# Substitutions in a nanobody directed at a FimD/PapC C-terminal domain

The nanobody covered a patch of β-strands and adjoining loops on its target, a FimD/PapC C-terminal domain-containing protein from Enterobacteriaceae. This surface mixed aromatic and aliphatic side chains with polar and charged ones. All structures and effects on binding were computed rather than measured.

Target sequence: TTQSVVPTRGAIVRANYAGNIDQRAFVHLKTASGQDVPYGAMVLLAGSSQAQQGIVSDAGMVYMSGLQQTGILNVQWGKSAAQQCNASFTLPAREGKAAGISQIETICR

Starting nanobody: QLQLVESGGGLVQAGGSMRLSCAASRNFELFIVGWHRQAPGKQRELVAKILGSYIKYADSVKGRFTISRDNTKNTVYLQMNSLKVEDTAVYYCAATHLLTFERYWGQGTQVTVSS

Numbering runs sequentially along each chain, without an antibody scheme. Each variant was compared with its template, the best design up to that point.

## L30Y, I32K and Y54T

In the binder's CDR1, Leu30 lay against target Phe26 and Tyr63, and Ile32 against target Asp58; Tyr54 in CDR2 met target His28, Ala59 and Met61. With these substitutions, predicted affinity fell sharply, and the template was kept. No reliable pose emerged to show which was responsible.

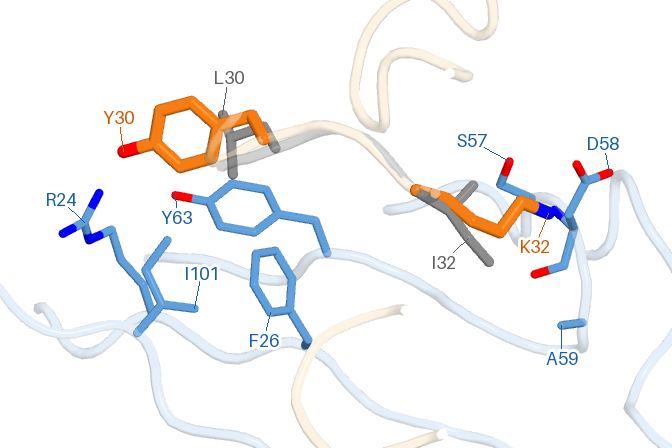
L30Y and I32K laid onto the template's pose near target Phe26, Asp58 and Tyr63, with old side chains gray, new ones orange and target residues blue. The close-ups each come from a single predicted structure, whose polar contacts are dashed; the text goes by what most predictions agree on, which may be fewer bonds.

## E29A, F101D and R103L

Glu29 in CDR1 touched target Ile101. In CDR3, Phe101 rested on target Tyr39, Ile55, Val56 and Ser57, while Arg103 grazed target Asp58. The set appeared highly unfavorable to modelled binding and was dropped. The variant could not be placed with confidence, although a carboxylate facing a largely nonpolar patch was a plausible liability.

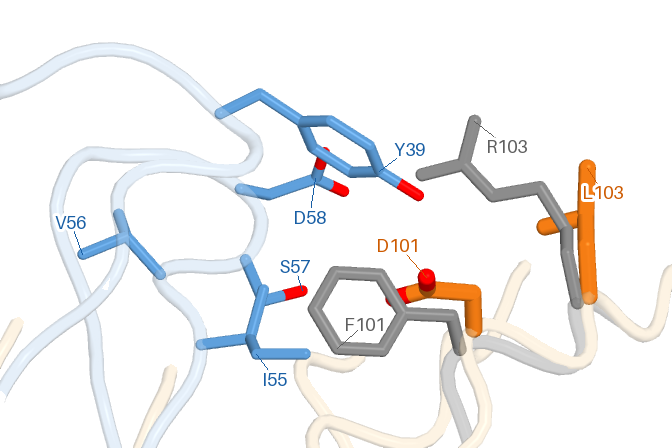
F101D and R103L laid onto the template's pose, beside target Tyr39, Ile55 and Asp58.

## F101W and R103Y

Here CDR3 Phe101, on the target's Tyr39 patch, became tryptophan, and Arg103, near target Asp58, became tyrosine. Computed affinity was far lower than that of the template, which stayed. The larger indole may have fitted poorly, but the pose was too uncertain to tell.

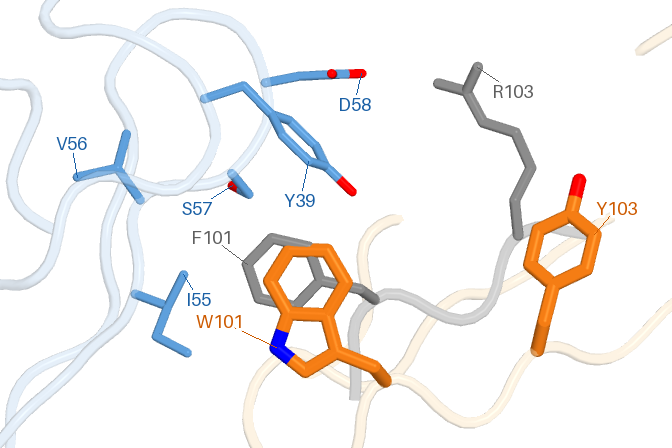
F101W and R103Y with target Tyr39, Ile55 and Asp58.

## I32P, L51S and L99I

Binder Ile32 adjoined target Asp58, Leu51 in CDR2 covered target Phe26 and Met61, and Leu99 in CDR3 met target Tyr63. When the binder carried these substitutions, expected affinity dropped steeply, and none was retained. No dependable pose was obtained; proline might have distorted CDR1, or serine removed useful nonpolar surface.

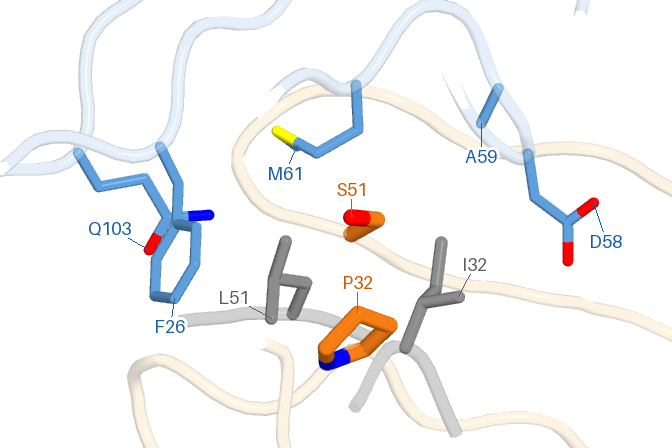
L51S and I32P with target Phe26, Asp58 and Met61.

## L30I, L51H and F101W

This variant altered binder Leu30 and Leu51, both on target Phe26, and binder Phe101, on the target's Tyr39 patch. The combination was predicted to be unfavorable to binding and was set aside. In a shifted pose, Ile30 kept only target Tyr63 and Trp101 only target Ile55, while His51 touched target Met61 and hydrogen-bonded to Ser57. Lost packing against target Phe26 and Tyr39 may have outweighed that bond.

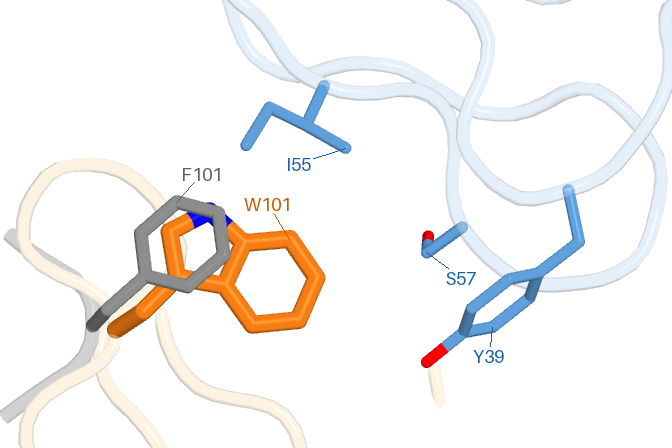
F101W near target Tyr39, Ile55 and Ser57, with the old binder laid onto the new pose.

## I32M

Ile32 of CDR1, which leaned on target Asp58, was replaced alone. Predicted affinity was higher, and the variant became the template. Met32 only brushed target Asp58, Ala59 and Met61, but binder Leu51 gained a backbone hydrogen bond to target Gln103. The flexible, unbranched side chain perhaps let CDR2 settle more closely.

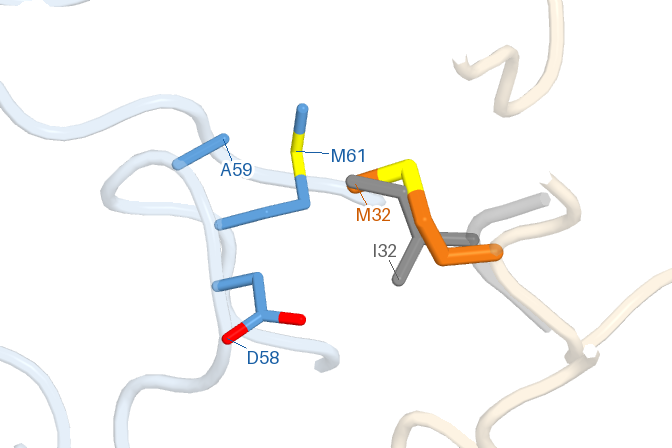
I32M with target Asp58, Ala59 and Met61.

## S53D and R103A

In this template, Ser53 of CDR2 made a backbone hydrogen bond to target Gln103, and binder Arg103 formed a salt bridge with target Asp58. With both replaced, computed affinity held about steady, and the template was unchanged. Asp53 kept the bond and nestled against target Gln103, whereas Ala103 made no lasting contact. Either the bridge contributed little or the new contact offset its loss.

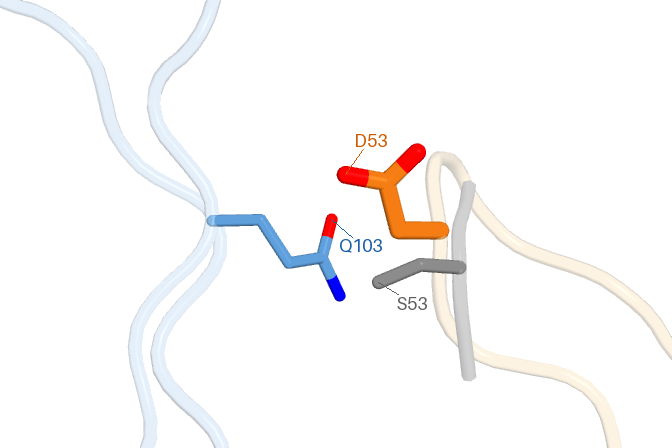
S53D with target Gln103.

## L30Y

Leu30 of CDR1 lay on target Phe26 and Tyr63. Tyrosine there seemed inconsequential for predicted binding and was not adopted. It preserved those contacts, reached target Ile101 and hydrogen-bonded to Arg24, so the contacts did not explain the lack of gain.

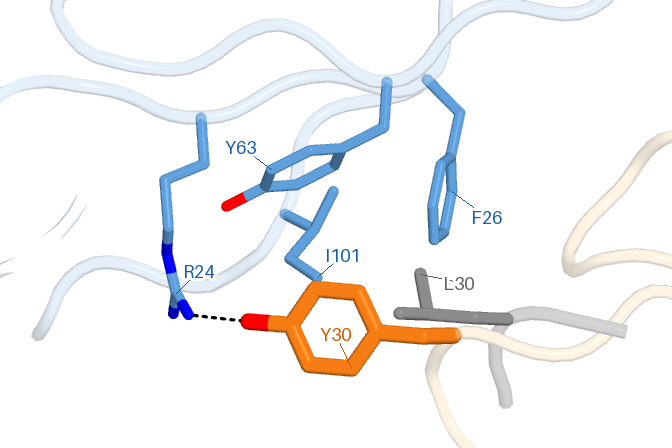
L30Y with target Arg24, Phe26, Tyr63 and Ile101.

## F101W

Phe101 of CDR3, spanning target Tyr39, Ile55, Val56 and Ser57, was now exchanged alone. Modelled affinity was much lower, and the template stood. Trp101 retained target Tyr39 and Ile55 but lost Val56 and Ser57, and binder Leu51 lost its bond to target Gln103. The indole was probably too bulky to sit there without disturbing the wider interface.

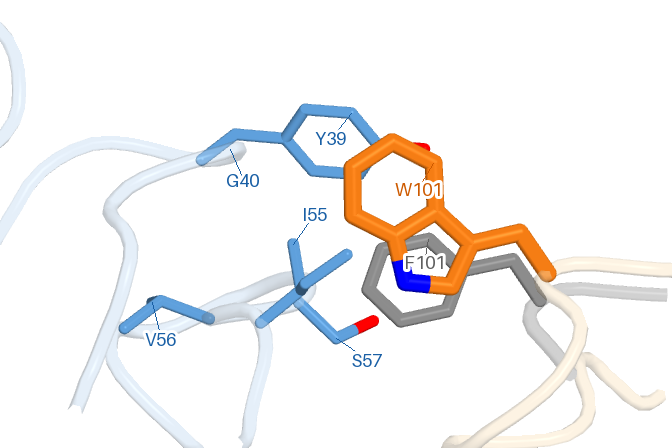
F101W with target Tyr39, Ile55, Val56 and Ser57.

## Y54M and F101N

Binder Tyr54 contacted target His28, Ala59 and Met61, while binder Phe101 occupied the target's Tyr39 patch. Without these rings, predicted affinity fell markedly, and the variant was discarded. Met54 kept only target Met61, Asn101 scarcely reached target Tyr39, and binder Leu51 again lost its hydrogen bond. Asparagine was probably too small and polar, although Y54M may have contributed.

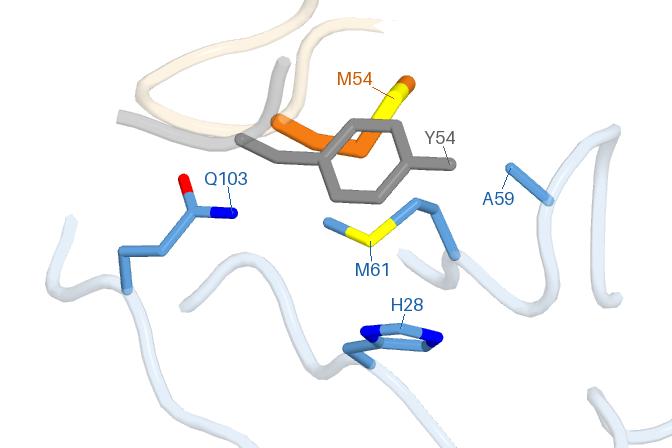
Y54M with target His28, Ala59 and Met61.

## L51F

Leu51 of CDR2 covered target Phe26 and Met61 and made its backbone bond to Gln103. Phenylalanine appeared roughly neutral for computed binding and was not carried forward. It kept the bond and target Phe26, trading contact with Met61 for Gln103. Binder Leu99 gained target Phe26 while CDR1 lost target Ile101 and Tyr63, suggesting that gains and losses cancelled.

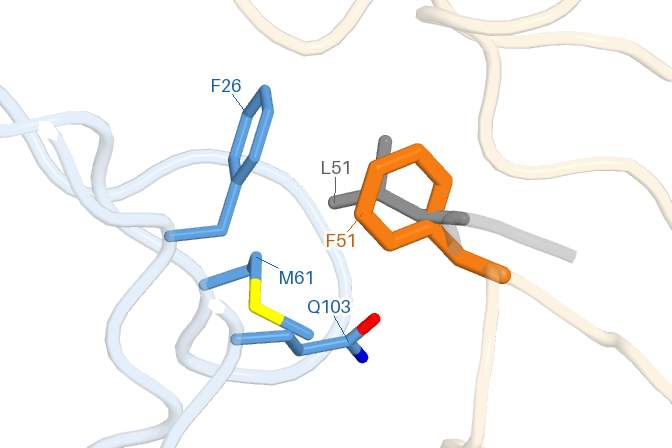
L51F with target Phe26, Met61 and Gln103.

## L98M and F101L

In CDR3, Leu98 touched target Phe26, Met61 and Tyr63, and Phe101 covered the target's Tyr39 patch. This variant's expected affinity exceeded that of the template, which it replaced. Met98 kept target Phe26 and Met61 and exchanged Tyr63 for Ser57 and Val62; Leu101 retained target Tyr39, Ile55 and Ser57. Methionine's reach may have helped while leucine preserved nonpolar cover, but neither was tested alone.

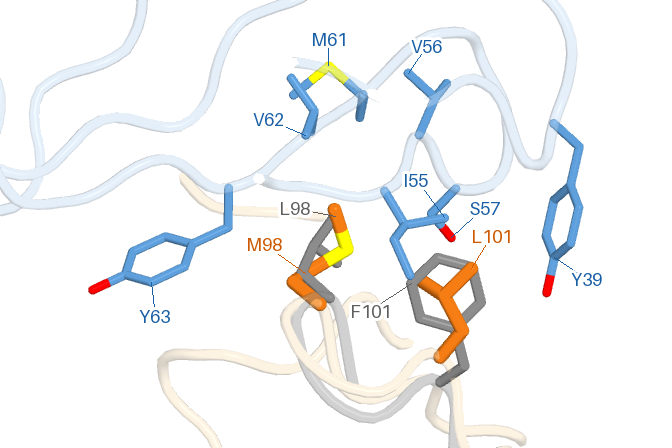
L98M and F101L with target Tyr39, Ile55, Ser57, Met61 and Val62.

## L101Y

The new CDR3 Leu101 sat against target Tyr39, Ile55 and Ser57. With tyrosine in its place, predicted affinity declined greatly, so leucine stayed. Tyr101 touched target Ile55 and hydrogen-bonded to its backbone but left Tyr39 and Ser57, and binder Leu51 lost its bond to target Gln103. The added bond apparently could not compensate for the longer side chain's poorer fit.

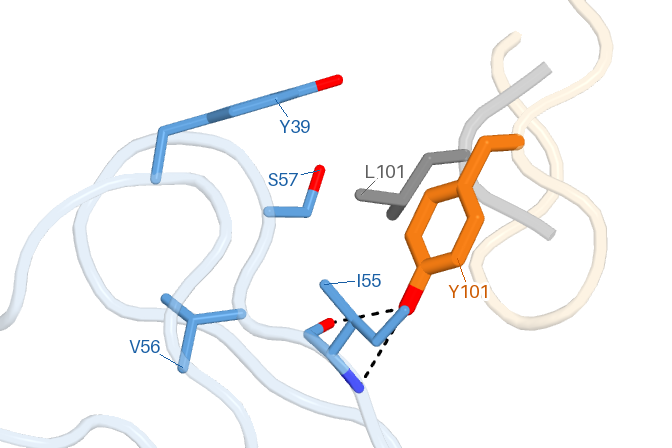
L101Y with target Tyr39, Ile55 and Ser57.

## T96Q, L99R and T100N

Within CDR3, Thr96 only skimmed target Ser57, and neither Leu99 nor Thr100 had a persistent target contact in this template. The set seemed favorable to modelled binding and gave the next template. Gln96 hydrogen-bonded to target Tyr39 and Ser57, Arg99 lightly touched target Ile55 and Tyr63, and Asn100 remained unengaged. Glutamine's long amide side chain was the likeliest contributor, though its effect was not isolated.

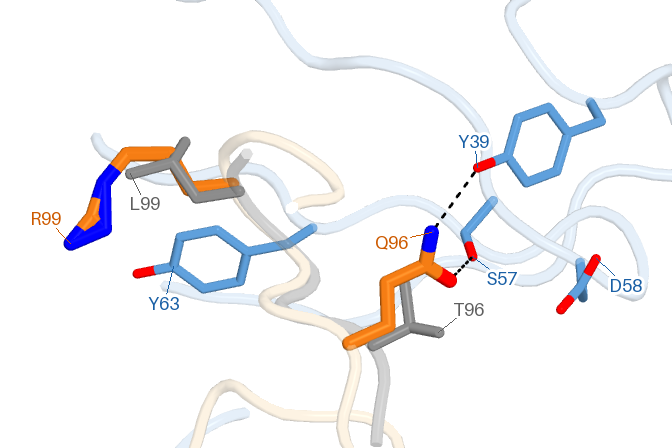
T96Q and L99R with target Tyr39, Ser57 and Tyr63.

## Y54L and L101Y

Binder Tyr54 now rested on target Ala59, and binder Leu101 on target Tyr39, Ile55 and Ser57. Computed affinity was lower for the variant, and the template was retained. Leu54 reached target Ala59 and Met61, but Tyr101 again engaged only target Ile55, including its backbone. Given the result for L101Y alone, tyrosine was the more probable cause.

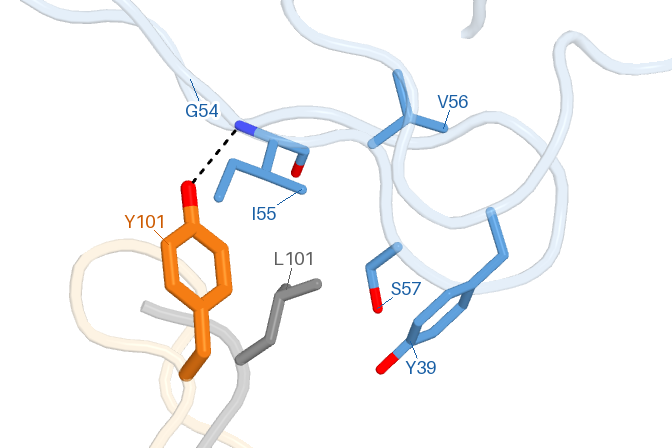
L101Y with target Tyr39, Ile55, Val56 and Ser57.

## L51A and M98T

Leu51 of CDR2 and Met98 of CDR3 converged on target Phe26 and Met61. Once both were shortened, predicted affinity fell heavily, and neither substitution was kept. Ala51 merely grazed target Gln103, Thr98 held only target Phe26, and binder Gln96 lost its bond to target Ser57. The smaller side chains presumably left the hydrophobic centre underfilled.

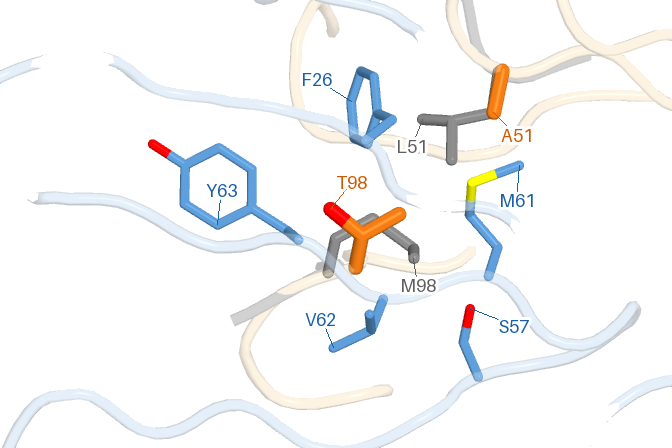
M98T and L51A with target Phe26, Ser57, Met61 and Val62.

## The resulting design and the target's preferences

The best design carried I32M, T96Q, L98M, L99R, T100N and F101L. Its interface was modelled with confidence, and its predicted binding was far better than that of the starting nanobody.

Final sequence: QLQLVESGGGLVQAGGSMRLSCAASRNFELFMVGWHRQAPGKQRELVAKILGSYIKYADSVKGRFTISRDNTKNTVYLQMNSLKVEDTAVYYCAAQHMRNLERYWGQGTQVTVSS

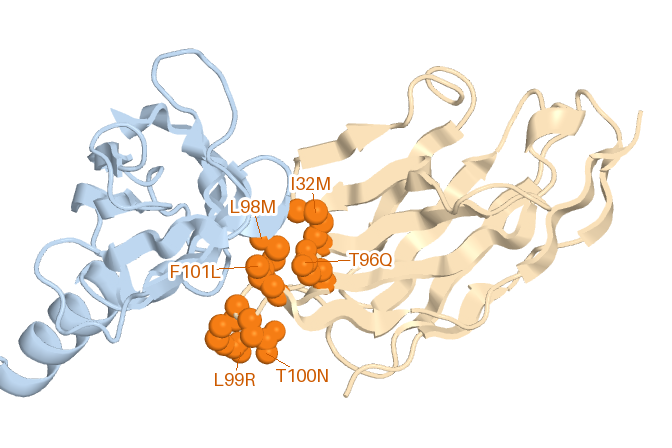
The final complex, with the target pale blue, the binder pale orange and side chains that differ from the start as orange spheres.

The predictions favored substantial nonpolar side chains over target Phe26 and Met61: leucine at binder position 51, where phenylalanine was also tolerated, and methionine at 98. Leucine or tyrosine served at binder position 30, against target Phe26 and Tyr63. Methionine was preferred to isoleucine at 32, the only gain traced to a single substitution. The target's Tyr39 and Ile55 suited a moderately sized hydrophobic residue, leucine or phenylalanine, at binder position 101.

Polar contacts complemented this core. Binder Gln96 bonded to target Tyr39 and Ser57, binder Leu51 and Ser53 made backbone bonds with target Gln103, and binder Lys49, never varied, formed a salt bridge with target Asp58.

The predictions argued against tryptophan or tyrosine at binder position 101. On the weaker evidence of combined substitutions, they also disfavored aspartate or asparagine there, and small side chains at 51 and 98. Overall, they favored added hydrogen bonds only where the nonpolar packing was preserved.